# Side-chain replacements in a nanobody against an ASCH domain-containing protein

The surface covered by the nanobody (VHH) lies on an ASCH domain-containing protein from Alphaproteobacteria. It combines short stretches of helix, the edge of a strand and several proline-rich loops, with both aromatic and charged side chains on display.

Target sequence: MLPEKALSVRQPWAWAIMFAGKDIENRSWQAVNHGLSVCGEIVLHAAKGMTQQEYEDAADFMASIGVTCPPPYDLWRGAVIGTVEVVDVVRESASPWFFGPRGLVLRNPKPVAPVAVNGALGYFDWQSRRTDQFPEPARWMLPRGRPQPEAPRTHDLFTATERERPT

Starting nanobody: QVQLVEYGGGSVQAGGYLRLSCVASGSTFGLFAMGWYRQAPGKERELVASITFNGITNYADSVKGRFTISRDNAKNTVYLQMNSLKPEDTAVYYCAAQSMYSRYKLYWGQGTQVTVSS

Computed backbone of the complex, before any changes:
Amino acid sequence: MLPEKALSVRQPWAWAIMFAGKDIENRSWQAVNHGLSVCGEIVLHAAKGMTQQEYEDAADFMASIGVTCPPPYDLWRGAVIGTVEVVDVVRESASPWFFGPRGLVLRNPKPVAPVAVNGALGYFDWQSRRTDQFPEPARWMLPRGRPQPEAPRTHDLFTATERERPT
Amino acid sequence: QVQLVEYGGGSVQAGGYLRLSCVASGSTFGLFAMGWYRQAPGKERELVASITFNGITNYADSVKGRFTISRDNAKNTVYLQMNSLKPEDTAVYYCAAQSMYSRYKLYWGQGTQVTVSS
């Protein structure tokens, strides 16, 4: 059973929380003062939006600390992707993931099968915001080179599935 | 980061059966959806069957009722039981894996030949 509250995080930072050991989610002091406090276990939502500059800056930072960021088209967006615990709020941290001015301290990331969800600000109730589609990659997200269509549908084992009954 | 090795291919007469297996290494198997694809000469690679990390299966219409996909997470292995084989099932069969954190990227095995004689 998943928690009722979710927090939206932009990619590739959401991926880093789930896969790369990112233990701090950076937020403004105003966001913290207006409700982003210790919350226990929450659903992690990967935001729909990601600009090319945001991706490149994050990937460059991750490279500087030995983390290889996935290519932008391969990141889940507009989706619940896991759970994590928000266990503290700090104004300083030795974590390489802390940029401030405030940090939500994260523990125990756990993956879940992706669920398409529209995000909202702050902690939000996510189940009423489910959708039936994941966002398509933007043009800048696609592999460079030849003009190519979107990734073939036969390469997506999570969304090509029509349920088969056990026999 | 994950490596896949297929076993069990070979030649069989029409109406026969084969069981393919695919052993995964290098990553946590329980975080992957698994699938079998096939490619016949001159045709495009097509999905035959898939199974999610929690056991939800899907089959191509051409194999429903004849093929069964299953997984054993303790052995990091996915299987394809192929019954009532037909000459049109002749192809190279590929194991594929997709991480739950990856929207599109698939990892592929080397492929194993299945030949069904009439």

All structures and outcomes described here are computed from models of the interface, and none is measured. Numbering runs sequentially along each chain rather than following an antibody scheme. Every replacement is made in the nanobody, and each round modifies the running best and is compared with it. The starting design, which has no reliably predicted placement on the target, is the first running best.

## Round 1: K105R

K105R, in CDR3, comes out level with the starting design in the prediction. Arginine preserves the long, positively charged character of lysine, and neither version settles into a defined position on the target. The starting design remains the running best.

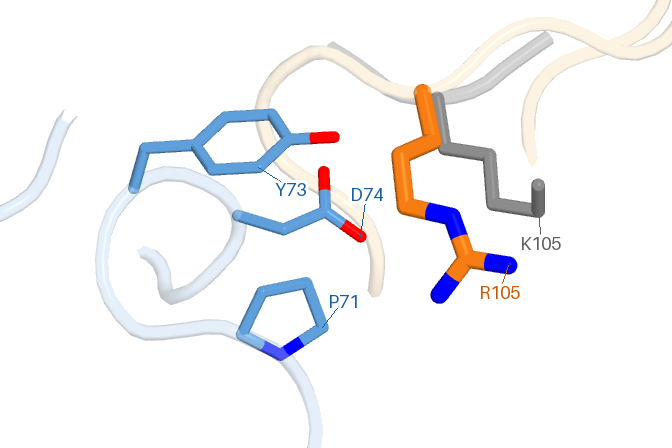
K105R near target P71, Y73 and D74, with the old side chain in gray, the new one in orange and target residues in blue. The close-ups each come from a single predicted structure, whose polar contacts are dashed; the text goes by what most predictions agree on, which may be fewer bonds.

## Round 2: A97Q

With A97Q, at the base of CDR3, the design comes out behind in the prediction. A methyl group gives way to a longer, polar side chain, but the placement is uncertain both before and after, so no contact explains the loss. A97 stays.

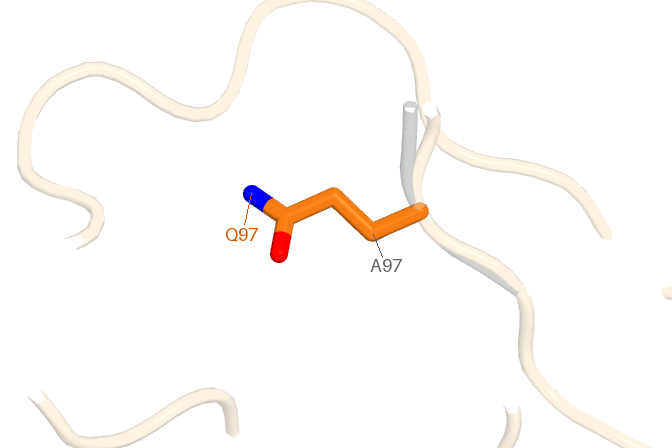
A97Q, with the old binder laid onto the new pose and no target residue close enough to be drawn.

## Round 3: K105T

K105T comes out ahead in the prediction. The nanobody now adopts a well-defined position, in which T105 hydrogen-bonds to target D74 through both its backbone and its side chain. A short hydroxyl-bearing residue probably suits this carboxylate because it can donate a bond close to the main chain, whereas lysine and arginine carry their donors on long, flexible arms. T105 enters the running best.

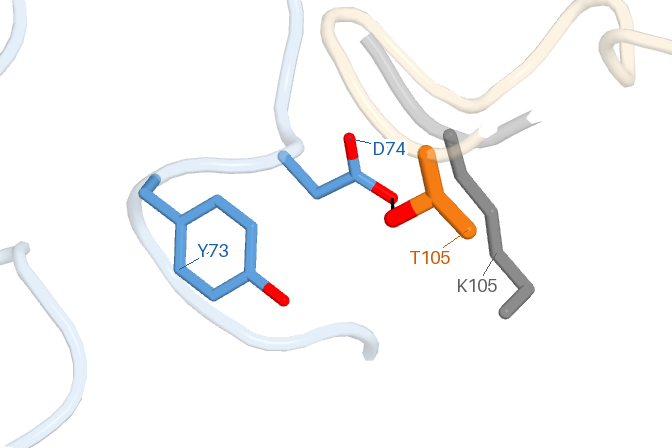
K105T beside target Y73 and D74.

## Round 4: S102N

The prediction puts S102N, in CDR3, behind the running best. S102 hydrogen-bonds to target D74, and with asparagine the complex no longer has a dependable arrangement. The larger amide may fit less comfortably than a hydroxyl among the groups gathered around this aspartate. S102 is retained.

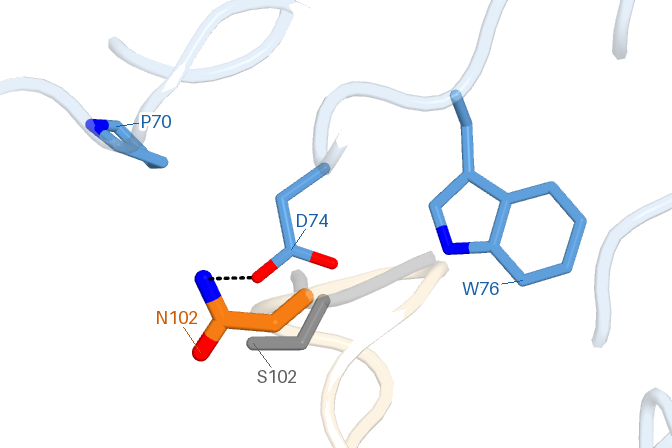
S102N with target P70, D74 and W76.

## Round 5: A33S, G55D and M100V

Together, A33S (CDR1), G55D (CDR2) and M100V (CDR3) come out ahead in the prediction. Residue 33 still rests against target L157 and F158, and residue 55 makes no lasting contact in either form. V100 gives up methionine's contact with target V112 but keeps those with F19, P111 and F158, along with the backbone hydrogen bond to W76. Nanobody F53 also gains a contact with target F158.

A compact hydrophobic residue thus appears sufficient at position 100, although the gain cannot be assigned to one replacement. All three are carried forward.

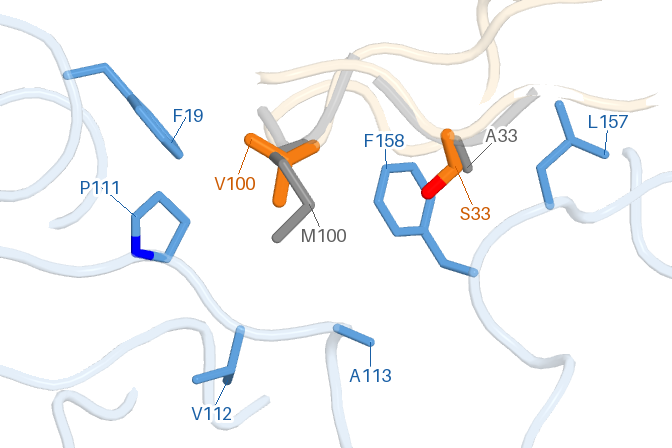
M100V and A33S among target F19, P111, V112, A113, L157 and F158.

## Round 6: L31V, V100N and Y104L

Combining L31V (CDR1) with V100N and Y104L (CDR3) leaves the design far behind in the prediction. Beforehand, L31 only grazes target P111, V100 sits among target F19, P111 and F158, and Y104 lies against target Y73, P137, A151 and P152. Afterwards, the model cannot place the nanobody with any certainty. A polar amide in a hydrophobic patch and the loss of a ring that stacks well with prolines are both plausible causes. None of the three is kept.

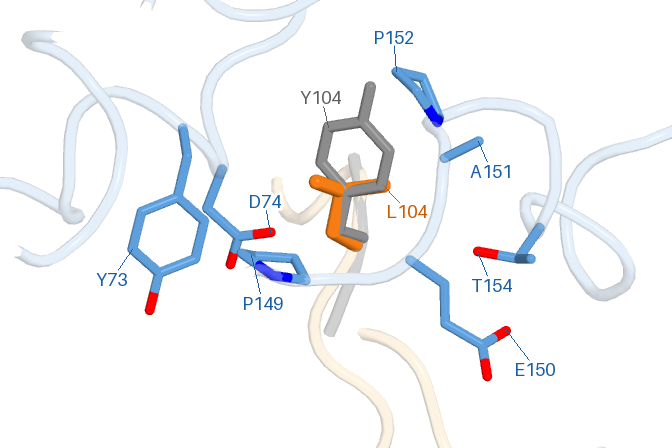
Y104L with target Y73, D74, P149, E150, A151, P152 and T154.

## Round 7: Y101A

Y101A, in CDR3, comes out ahead in the prediction. The tyrosine touches target W15 and F19, while alanine reaches only F19. Lost contact does not itself explain a gain, but the smaller residue may let the loop seat more easily against these aromatic side chains. A101 joins the running best.

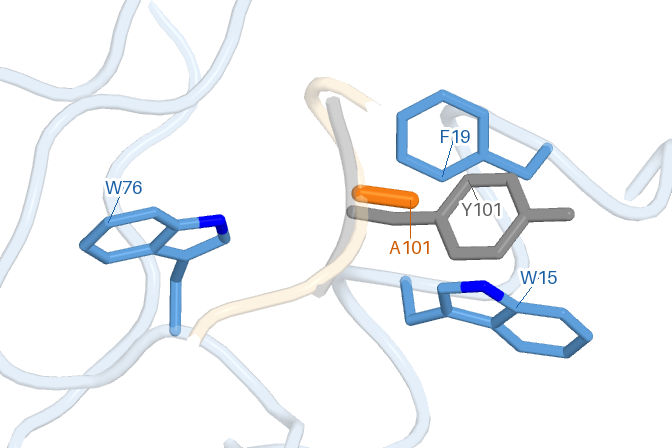
Y101A next to target W15, F19 and W76.

## Round 8: T28N and N54E

T28N (CDR1) and N54E (CDR2) jointly move the design ahead in the prediction. Residue 28 has no persistent target contact before or after. E54 brushes target V112 and A113, where asparagine made no regular contact. So light a touch does little to explain the improvement, and the two effects are not separated. Both replacements are retained.

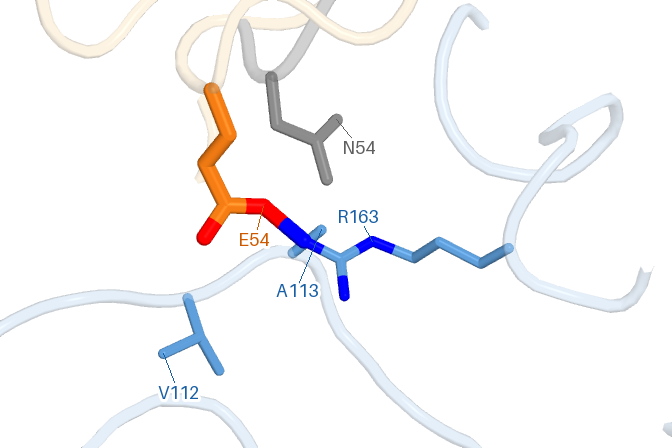
N54E near target V112, A113 and R163.

## Round 9: S50H, T52V and Y104R

The variant with S50H and T52V (CDR2) plus Y104R (CDR3) comes out behind in the prediction. S50 and T52 each skim target L157, whereas H50 presses against target L157 and A160, and V52 against F158. R104 keeps the tyrosine's contacts with target Y73 and P137 and its backbone hydrogen bond to D74. More contact is evidently no guarantee of a better outcome, and the cause of this loss is unresolved. The running best is unchanged.

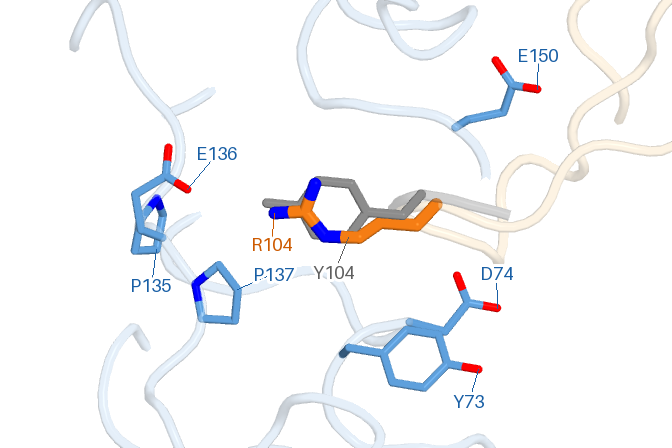
Y104R with target Y73, D74, P135, E136, P137 and E150.

## Round 10: F32Y

F32Y, in CDR1, comes out about even with the running best in the prediction. Neither ring engages the target consistently, so the added hydroxyl has no apparent partner there. F32 stays in place.

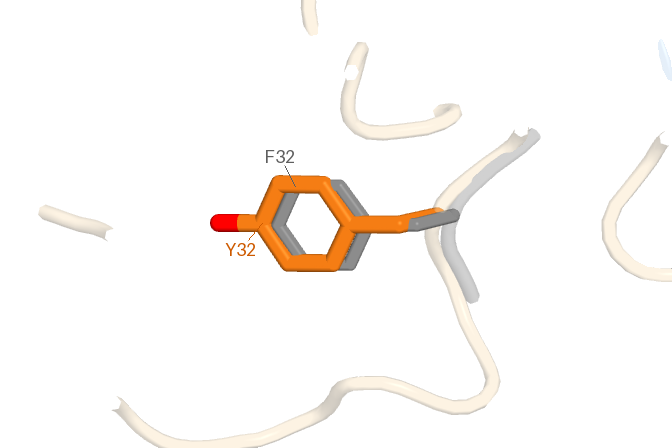
F32Y, with no target residue near enough to be drawn.

## Round 11: F32Y, Q98K and L106V

When F32Y is combined with Q98K and L106V (both CDR3), the design comes out ahead in the prediction. Y32 again stays clear of the target. K98 keeps glutamine's contact with target F158 but loses both the packing against L157 and the hydrogen bond to its backbone. V106 drops a marginal contact with target H155. Elsewhere, nanobody framework residue L47 meets target H155, and nanobody R103 gains a hydrogen bond to the backbone of target P135.

Since F32Y alone makes little difference, the CDR3 replacements are the likelier contributors, perhaps through a small shift in how the nanobody sits. All three enter the running best.

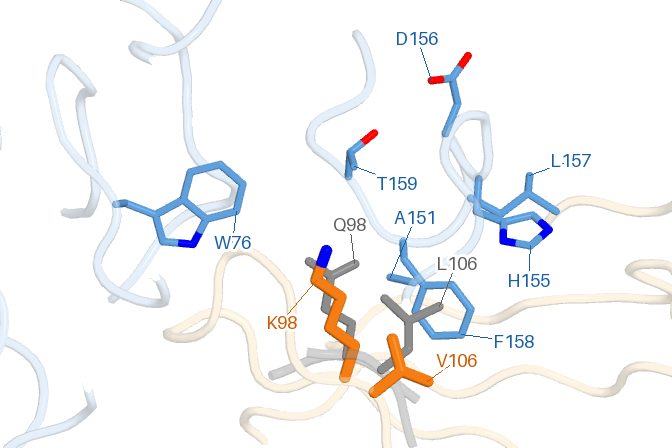
Q98K and L106V with target W76, A151, H155, D156, L157, F158 and T159.

## Round 12: S33V, F53D and S102N

S33V (CDR1), F53D (CDR2) and S102N (CDR3) together come out far behind in the prediction. V33 adds target L157 to serine's contact with F158. D53 loses all of phenylalanine's packing against target P111, V112 and A113, a nonpolar stretch that offers little to a carboxylate. N102 here keeps the hydrogen bond to target D74 and lies against that residue, while nanobody R103 loses contact with target F134.

Removal of the F53 ring is a plausible cause, but S102N is also unfavorable alone in round 4. The set is discarded.

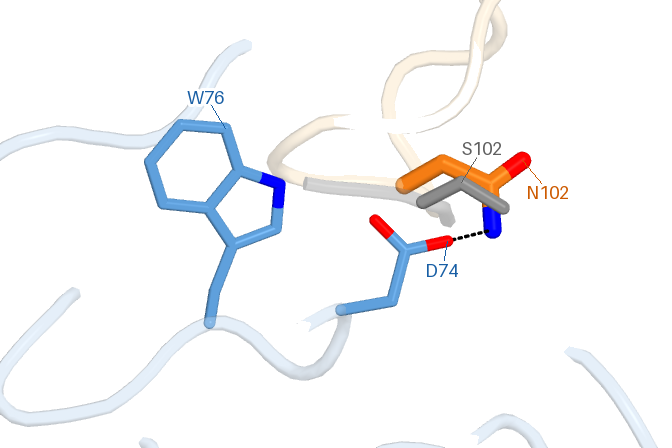
S102N beside target D74 and W76.

## Round 13: S33Y, I56K and A97P

The prediction places S33Y (CDR1), I56K (CDR2) and A97P (CDR3) far behind as a group. In the running best, S33 touches target F158, I56 lies along target R163, and A97 has no regular target contact. The variant has no settled placement. Tyrosine may crowd target F158, lysine may be repelled by target R163, and proline may distort the base of CDR3, but these possibilities cannot be distinguished. None is adopted.

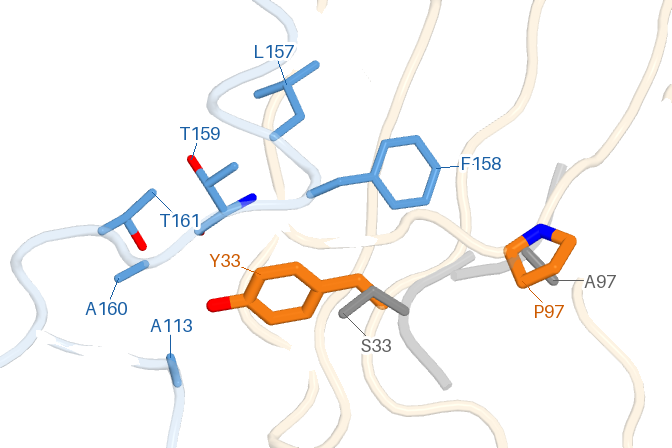
S33Y and A97P, with the variant laid onto the earlier design's pose, near target A113, L157, F158, T159, A160 and T161.

## Round 14: L31F, S33R and N58M

With L31F and S33R (CDR1) and N58M (CDR2), the design falls far behind in the prediction. F31 adds target P111 to leucine's contact with F19. R33 stays against target F158 and hydrogen-bonds to the backbone of L157, and M58 makes a faint new contact with target E162. However, nanobody L47 loses target H155, and nanobody F53 loses target A113. The bulkier residues may gain local contacts at the expense of the wider fit. The running best stands.

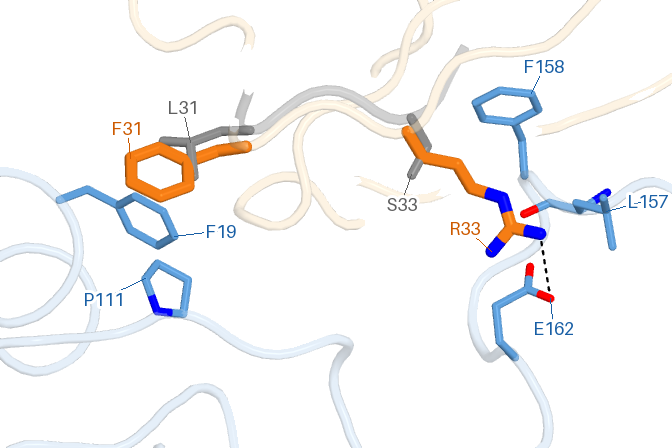
S33R and L31F with target F19, P111, L157, F158 and E162.

## Round 15: G35D, E54N and R103Y

G35D (CDR1), E54N (CDR2) and R103Y (CDR3) come out far behind in the prediction. D35 reaches target L157, which glycine does not, and N54 loses glutamate's slight contact with target A113. Y103 preserves arginine's hydrogen bonds to target D74 and P135 and its packing against target D74, W76 and F134, and adds target P152. Placing a carboxylate against a leucine may be costly, as may removing a positive charge near target D74, but neither is tested alone. These replacements are not carried forward.

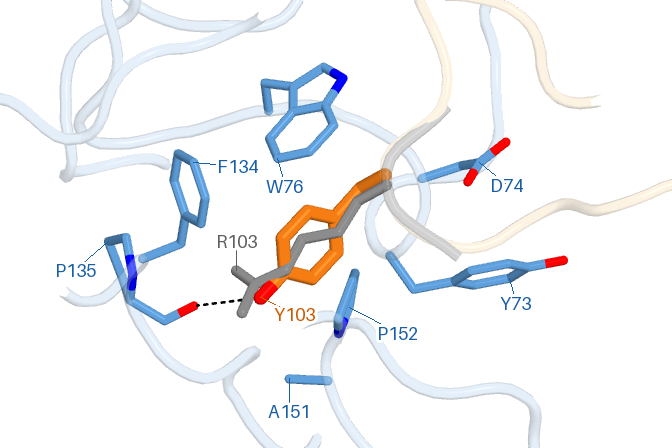
R103Y among target Y73, D74, W76, F134, P135, A151 and P152.

## The final design

The overall best is the design from round 11, which carries T28N, F32Y, A33S, N54E, G55D, Q98K, M100V, Y101A, K105T and L106V. It comes out far ahead of the start in the prediction, with a confidently modelled interface.

Final nanobody: QVQLVEYGGGSVQAGGYLRLSCVASGSNFGLYSMGWYRQAPGKERELVASITFEDITNYADSVKGRFTISRDNAKNTVYLQMNSLKPEDTAVYYCAAKSVASRYTVYWGQGTQVTVSS

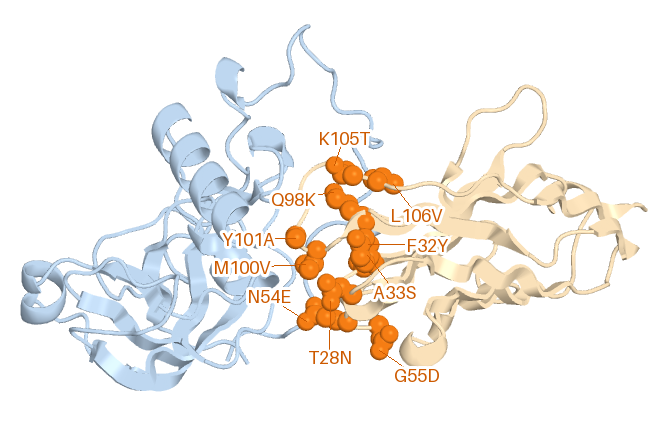
The whole final complex, with the target in pale blue, the nanobody in pale orange and the side chains that differ from the start as orange spheres.

## What the target wants from a binder

The predictions favor a CDR3 that surrounds target D74 with hydrogen bonds, from the side chains of S102 and T105 and the backbones of R103, Y104 and T105. Single replacements support small hydroxyl-bearing residues here: threonine over lysine or arginine at 105, and serine over asparagine at 102. They also support alanine over tyrosine at 101, facing target F19.

Around this center, the favored design presents mostly nonpolar surfaces. Nanobody L31 and V100 meet target F19, with the V100 backbone also bonding to target W76, and F53 covers target P111 to A113. R103 lies against target W76 and F134, and Y104 against target Y73, P137 and P149. S33 and K98 flank target F158, while L47 and I56 reach target H155 and R163, respectively.

The predictions disfavor enlarging nanobody residue 33, putting polar or acidic side chains at 35, 53 or 100, and removing the ring at 104, although each of these cautions rests on grouped replacements. Glutamine at 97 is disfavored even alone. Overall, they favor compact side chains that let CDR3 sit against target D74 over bulkier ones that merely add contacts.